Interviewer: The target is the cytoskeleton protein RodZ from an unclassified Candidatus Accumulibacter, possibly a single domain of it: MLAPPGPSAAAAPANPAGAVVQSPGGQSQGAATINTPPAAVGDTLRLRFAEAAWIEVLDGRGEVLSTGFKPASSQQEITGQPPFSLVVGNARNVTVEYKGKTIDLESHTSKGVARLTVK

The starting minibinder is: SNSSEAELMLVKNMQEAYNIAQKVTSEVSREGILNIGEYLYDRVKESDKYTKEQKKEAKKILKKIEKALQ

Predicted starting complex, target first:
């Protein structure tokens, strides 16, 4: 995520303070950026915890996006590549939203722990 | 491997369950923490990433959770 070498004529950025270093209006150009951050692309899960709960969230690449206990009266947003693998402990006190919809945890819950795939 | 990473966190998560069990007062949360502890222990038992000694230690953690919540 560092400033790359300047455009094809790298002379101006003797790499002092970045390629577009003196222009205060550089952000308004909307043109192709040399160093567009990689699209932090993915879908977002929103979780709300009414009581202390535990979660484990993996995304479709197998990345562990979150694991651990969450305090009562808290929330978390998690971004990753679907499908998500979710395990939610104390599930009756947790709400999960994805793509604007509440995900049904109850039908996937056994002994208070929900296990499901969200895609 | 990322799923192996989550699996290796199971005992750490059981220790945290015990820490929380010592502090939780809500009956809903107490039941929830016990269920979580049991789930985590079951996963430790079924894992091929833990030695028999480590599985025995995990069972001791579950017993501490149960005692804290009775």
């Amino acid at each position: 995520m560092l400033a790359p070498p300047g455009p094809s004529a790298a002379a101006a950025p003797a790499n002092p303070a970045g390629a577009v270093v003196q222009s205060p209006g550089g952000q308004s150009q909307g043109a192709a950026t040399i160093n567009t951050p990689p699209a932090a692309v993915g879908d977002t899960l929103r979780l709300r915890f009414a009581e202390a709960a535990w979660i484990e969230v993996l995304d479709g690449r197998g990345e562990v996006l979150s694991t651990g206990f969450k305090p009562a009266s808290s929330q978390q947003e998690i971004t990753g590549q679907p499908p998500f693998s979710l395990v939610v402990g104390n599930a009756r006190n947790v709400t999960v939203e994805y793509k604007g919809k509440t995900i049904d945890l109850e039908s996937h819950t056994s002994k208070g722990v929900a296990r499901l795939t969200v895609k | 491997s990322n799923s192996s990473e989550a699996e290796l966190m199971l005992v750490k998560n059981m220790q945290e369950a015990y820490n929380i069990a010592q502090k939780v007062t809500s009956e809903v949360s107490r039941e929830g923490i016990l269920n979580i502890g049991e789930y985590l222990y079951d996963r430790v038992k079924e894992s091929d990433k833990y030695t028999k000694e480590q599985k025995k230690e995990a069972k001791k953690i579950l017993k501490k959770i149960e005692k804290a919540l009775q």

Designer: Every structure and outcome here is a model's prediction, and none is a measurement.

Interviewer: What does the binder mutation Leu40Met do?

Designer: It is predicted to impair binding severely. In the binder's second helix, Leu40 rests against the target's Trp54. Methionine keeps that contact and also reaches Phe69, so the contacts don't explain the drop. Perhaps branched leucine fits more snugly than a flexible chain. The starting sequence remains the working design.

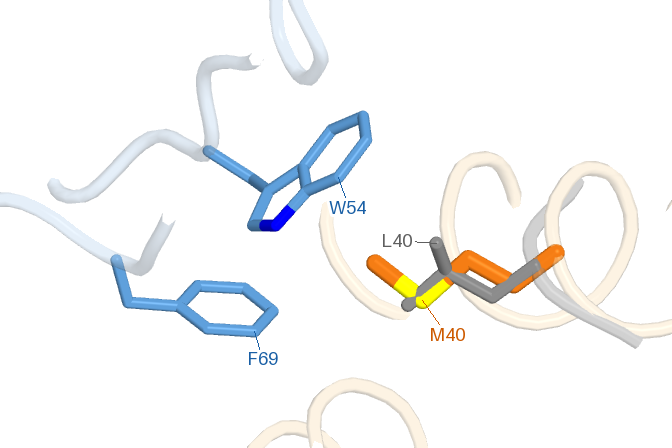
Leu40Met beside the target's Trp54 and Phe69, with the old side chain gray, the new one orange and target residues blue. These views use one predicted model apiece and draw its polar contacts as dashes; the description keeps to bonds found in a majority of the models.

Interviewer: What about Val28Ile with Tyr39Ile?

Designer: Computed binding goes down sharply, and the variant cannot be placed reliably on the target. In the working design, Val28 only grazes the target's Glu51, Asn90 and Asn93, while Tyr39 lies across Trp54, Val87, Val113 and Arg115. Losing that broad ring is the likelier cause, though the mutations aren't separated.

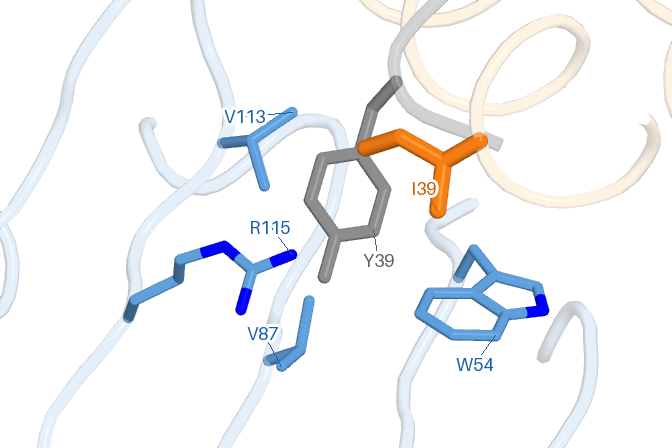
Tyr39Ile with the target's Trp54, Val87, Val113 and Arg115.

Interviewer: And Arg43Gln, further along that helix?

Designer: It is predicted to be very harmful, leaving no trustworthy binding pose. The binder's Arg43 forms a salt bridge with the target's Glu56. Glutamine is shorter and uncharged, which suggests that the charge pairing helps hold the helix in position.

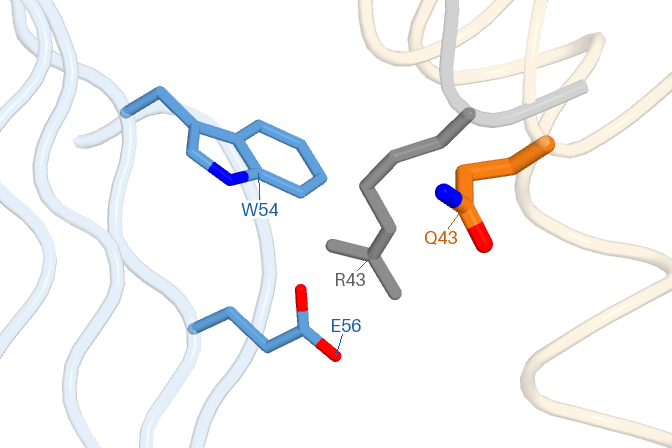
Arg43Gln with the target's Trp54 and Glu56.

Interviewer: In the first helix, how does Asn13Asp fare?

Designer: It is predicted to improve binding. Asn13 touches the target's Trp54 and hydrogen-bonds to Thr67. Aspartate stays against Trp54 and hydrogen-bonds to it instead, plausibly because a carboxylate is a good acceptor for the indole NH. The binder's Asn2 and Ala6 also shift onto the target's Val64, leaving Gly62 and Glu56 respectively. This becomes the working design.

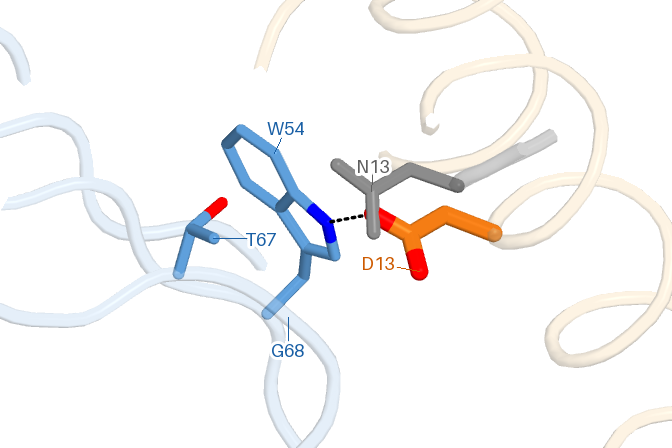
Asn13Asp with the target's Trp54, Thr67 and Gly68.

Interviewer: What happens with Ala17Arg and Asn35Ser?

Designer: Together they are predicted to impair binding greatly, and the model finds no convincing placement. The binder's Ala17 sits against the target's Phe69, where arginine may be too bulky. Its Asn35 touches the target's Lys111 and hydrogen-bonds to that residue's backbone, which serine may be too short to reach. Either could be responsible.

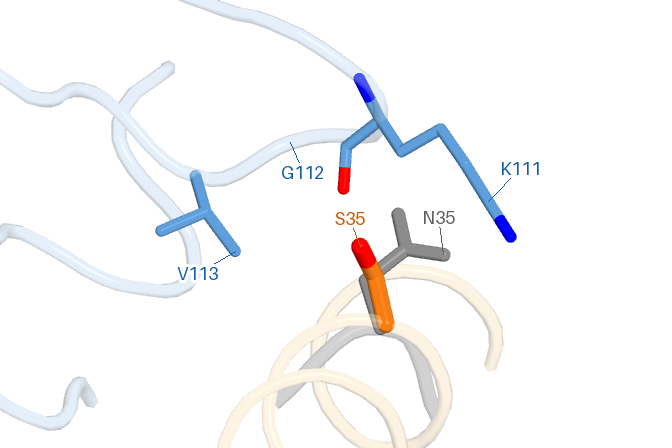
Asn35Ser with the target's Lys111, Gly112 and Val113, the variant laid onto the earlier design's pose.

Interviewer: How about Ser3Tyr?

Designer: Computed binding goes up. Near the start of the first helix, Ser3 hardly reaches the target's Val64, whereas tyrosine settles against both Val64 and Leu58. The larger side chain probably helps by covering this hydrophobic patch. Tyr3 joins Asp13 in the working design.

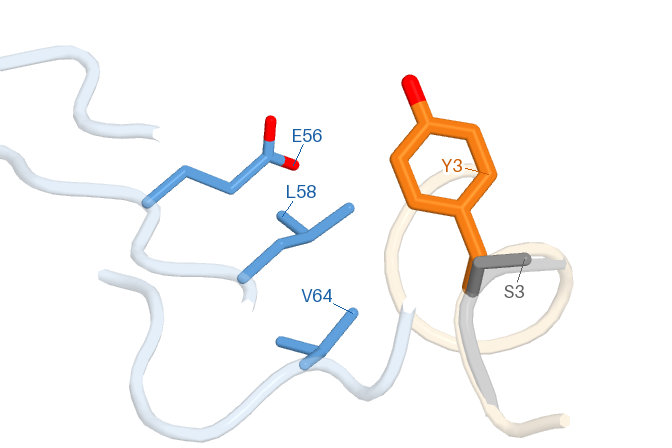
Ser3Tyr with the target's Glu56, Leu58 and Val64.

Interviewer: What comes of Ile33Gln with Tyr39Glu?

Designer: The pair is predicted to be harmful. Ile33 only brushes the target's Ala52 and Phe69, while glutamine hydrogen-bonds to the Ala52 backbone and touches Asn90. Glu39 makes a salt bridge with the target's Arg115 but gives up tyrosine's contacts with Trp54, Val87 and Val113. Elsewhere, the binder's Ile36 trades Ala53 and Phe69 for Val113, its Tyr3 leaves Leu58, and its Glu31 meets Lys111. The new polar bonds may not repay the lost packing, though neither mutation can be blamed alone.

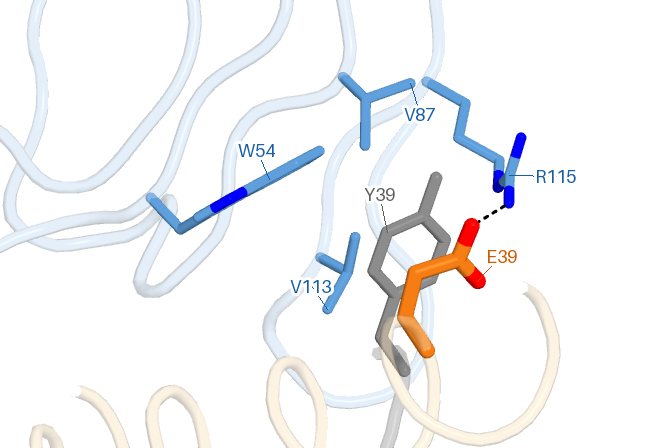
Tyr39Glu with the target's Trp54, Val87, Val113 and Arg115.

Interviewer: And Thr25Lys with Ile36Thr?

Designer: This combination is predicted to be helpful. Binder position 25 lies in a loop and makes no lasting target contact with either residue. Ile36 touches the target's Ala53, Trp54, Phe69 and Gly89, and the smaller threonine keeps only the aromatic partners. The binder's Ser29 also moves its hydrogen bond from the target's Glu51 to Asn90. Less bulk may let the helix seat differently, but the credit can't be divided. Both mutations enter the working design.

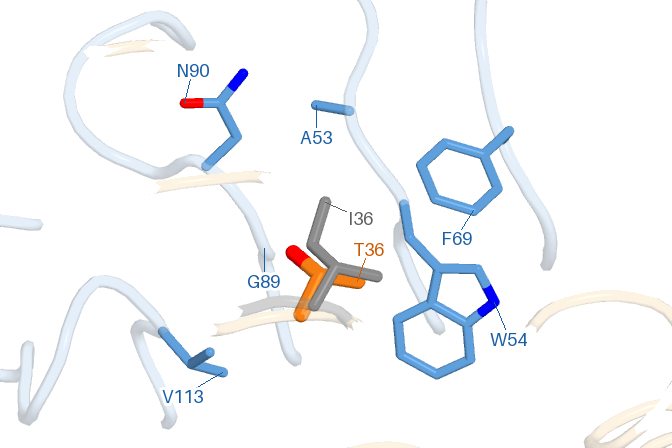
Ile36Thr with the target's Ala53, Trp54, Phe69, Gly89, Asn90 and Val113.

Interviewer: What does Gly32Asp do in the second helix?

Designer: Computed binding goes down steeply. Gly32 just skims the target's Asn90. Aspartate presses against it and forms a salt bridge with Arg92, but also comes close to the negatively charged Glu51. Although the binder's Ile33 gains contact with Phe69, its Ser29 loses the bond to Asn90 and its Ile20 leaves Ala52. Repulsion and crowding probably outweigh the salt bridge.

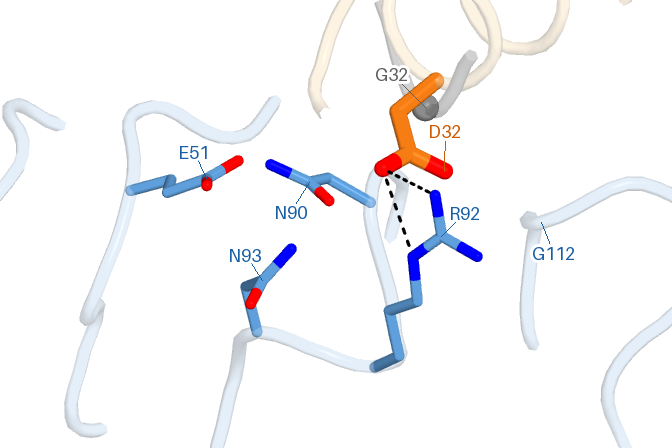
Gly32Asp with the target's Glu51, Asn90, Arg92, Asn93 and Gly112.

Interviewer: What about Ser29Glu together with Thr36Tyr?

Designer: They are predicted to impair binding badly, and the binder adopts a different pose. Ser29 rests on the target's Glu51 and hydrogen-bonds to Asn90, whereas glutamate makes only glancing contact with Ala52 and Phe69. Tyr36 keeps the target's Trp54 but exchanges Phe69 for Gly68. An acid near Glu51 or a large ring in threonine's space could each displace the binder.

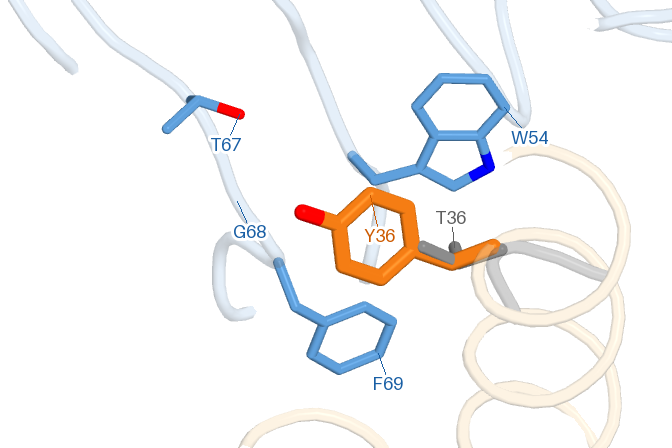
Thr36Tyr with the target's Trp54, Thr67, Gly68 and Phe69, the old binder laid onto the new pose.

Interviewer: How does Tyr39Ala fare by itself?

Designer: It is predicted to be very harmful. Of tyrosine's contacts with the target's Trp54, Val87, Val113 and Arg115, alanine retains just a faint touch on Arg115. This isolates position 39 and suggests that the ring's coverage matters, consistent with the isoleucine and glutamate variants.

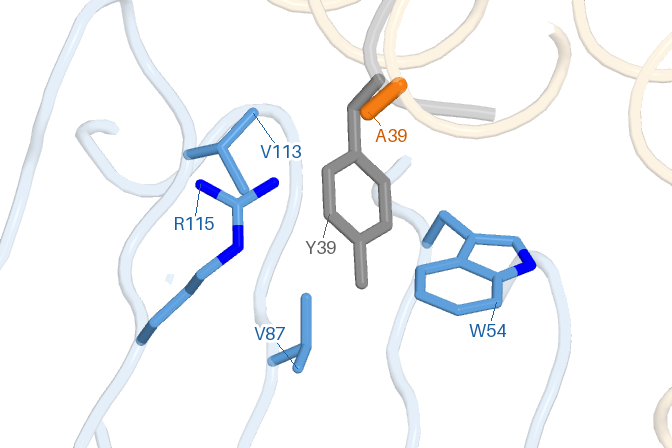
Tyr39Ala with the target's Trp54, Val87, Val113 and Arg115.

Interviewer: And Ala17Pro with Val28Ser?

Designer: Computed binding goes far down. Pro17 still meets the target's Phe69, Ser28 still meets Arg92, and the binder's Thr36 even gains Gly89, so the contacts offer no explanation. Proline lacks the backbone NH that a helix relies on and may strain the first helix, but serine could contribute too.

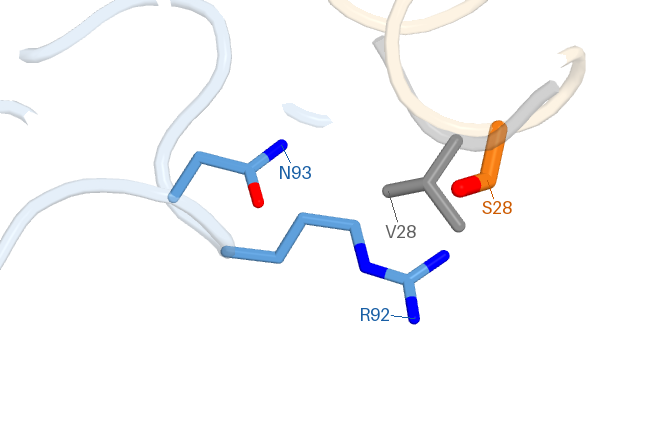
Val28Ser with the target's Arg92 and Asn93.

Interviewer: What is the effect of Ile33Val?

Designer: It is predicted to impair binding. Ile33 lightly touches the target's Ala52, Phe69 and Asn90, and valine holds none of these. The binder's Ile20 also loses Ala52, and its Ser29 hydrogen bond returns from Asn90 to Glu51. Valine may be too short to keep this region seated.

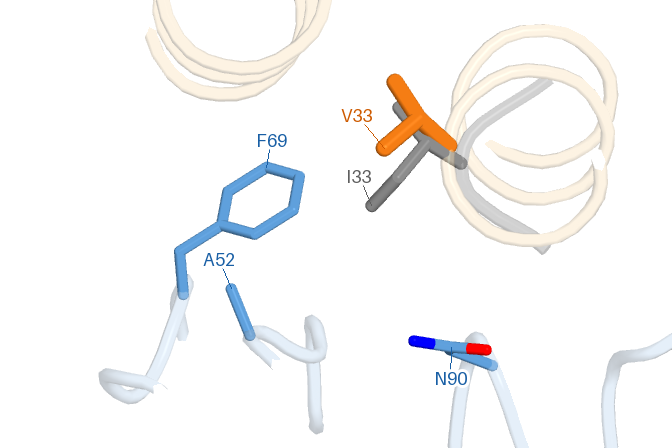
Ile33Val with the target's Ala52, Phe69 and Asn90.

Interviewer: What about Val28Met?

Designer: Computed binding goes down. Val28 now sits against the target's Arg92, whereas methionine only brushes Arg92 and Asn93. Again the binder's Ile20 leaves Ala52 and its Ser29 switches to Glu51. A longer chain seems to fit this spot less well than compact valine.

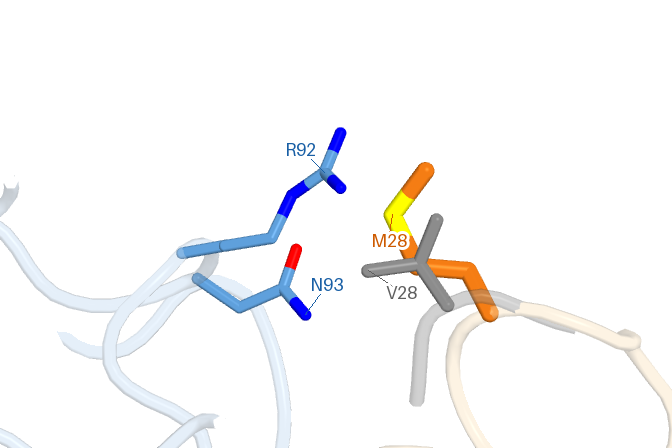
Val28Met with the target's Arg92 and Asn93.

Interviewer: How does Tyr3Lys compare?

Designer: It is predicted to be harmless, with no clear gain. Lysine lies against the target's Leu58 and Val64 as tyrosine does, presumably using the hydrocarbon part of its chain. Reach, which serine lacks, seems to matter more than an aromatic ring. The working design keeps Tyr3.

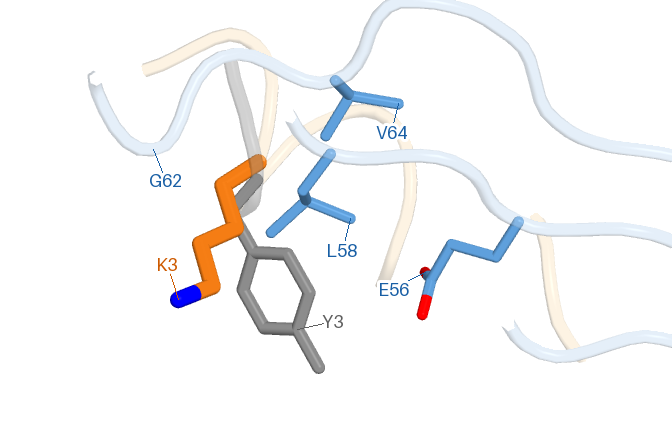
Tyr3Lys with the target's Glu56, Leu58, Gly62 and Val64.

Interviewer: And Ile33Asn?

Designer: Computed binding stays about level. Asparagine replaces isoleucine's light contacts with a hydrogen bond to the backbone of the target's Ala52, while the binder's Ala6 loses Val64. That bond may compensate in a way valine cannot, so the position apparently need not be hydrophobic. Ile33 stays.

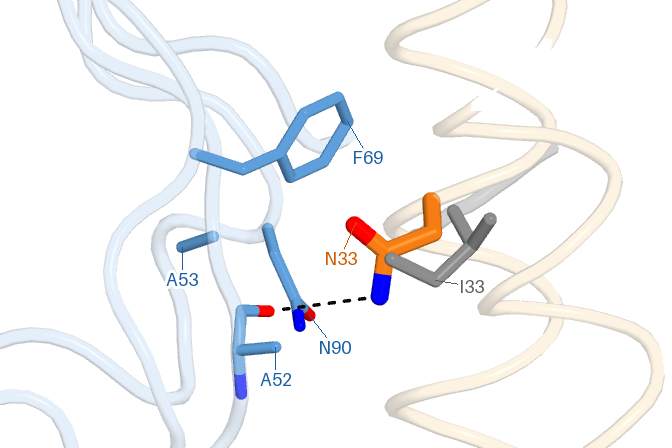
Ile33Asn with the target's Ala52, Ala53, Phe69 and Asn90.

Interviewer: What happens with Asn2Gln and Asp13Glu?

Designer: The pair is predicted to be very harmful. Asn2 touches the target's Val64 and hydrogen-bonds to its backbone, but glutamine finds no stable partner. Glu13 keeps both the contact and the hydrogen bond with the target's Trp54. The binder's Tyr3 loses Leu58 and Val64, and its Ala6 loses Val64. Each mutation adds a methylene group, and either might lift this end of the binder away.

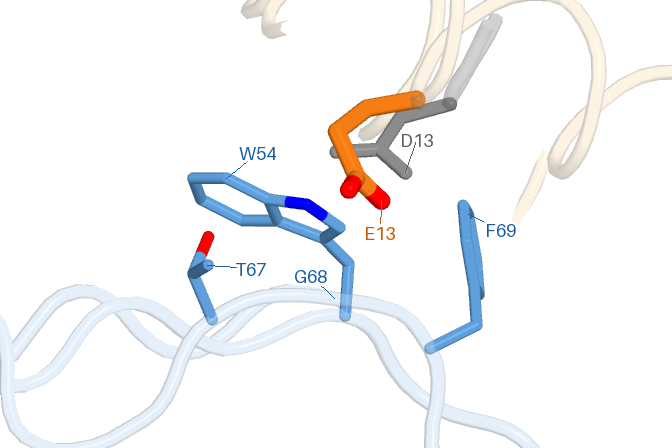
Asp13Glu with the target's Trp54, Thr67, Gly68 and Phe69.

Interviewer: Which design comes out best overall?

Designer: The one carrying Ser3Tyr, Asn13Asp, Thr25Lys and Ile36Thr. It is predicted to bind far better than the starting design, and its interface is modelled with confidence.

Its sequence is: SNYSEAELMLVKDMQEAYNIAQKVKSEVSREGILNTGEYLYDRVKESDKYTKEQKKEAKKILKKIEKALQ

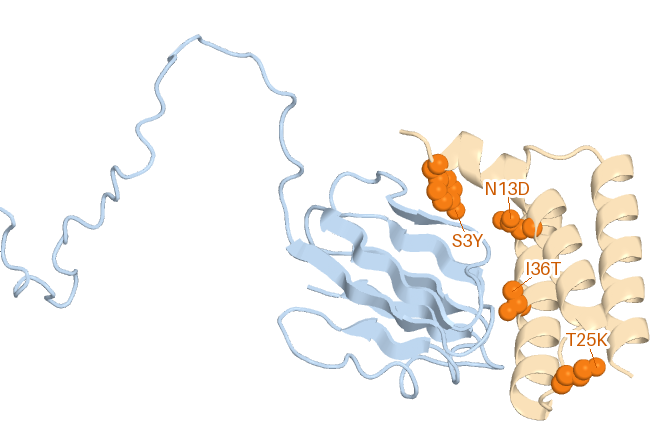
The whole final complex, with the target pale blue, the binder pale orange and the side chains that differ from the start as orange spheres.

Interviewer: What does this target want from a binder?

Designer: The predictions favor close packing around the target's Trp54 and Phe69. On the binder, that means a broad ring at 39, leucine over methionine at 40, and a short hydrogen-bond acceptor, aspartate, at 13. Glu16, Ala17 and Ile20 line Phe69, and threonine appears to suit 36, though it comes only alongside another mutation.

Around that core, they favor arginine at 43 facing the target's Glu56, and a long side chain at 3 covering Leu58 and Val64. The best design also has Asn2 and Asn35 bonded to the target's backbone, Ser29 bonded to Asn90, and Glu38 paired with Lys111. Valine suits binder position 28, and either isoleucine or asparagine suits 33.

They disfavor shrinking Tyr39, neutralizing Arg43, putting valine at 33 and placing an acid at 32, near the target's Glu51. Paired mutations also cast suspicion on arginine or proline at 17, glutamate at 29, a large ring at 36 and longer side chains at 2 or 13. A new contact or salt bridge is not enough to raise predicted binding if it seems to unsettle the fit around it.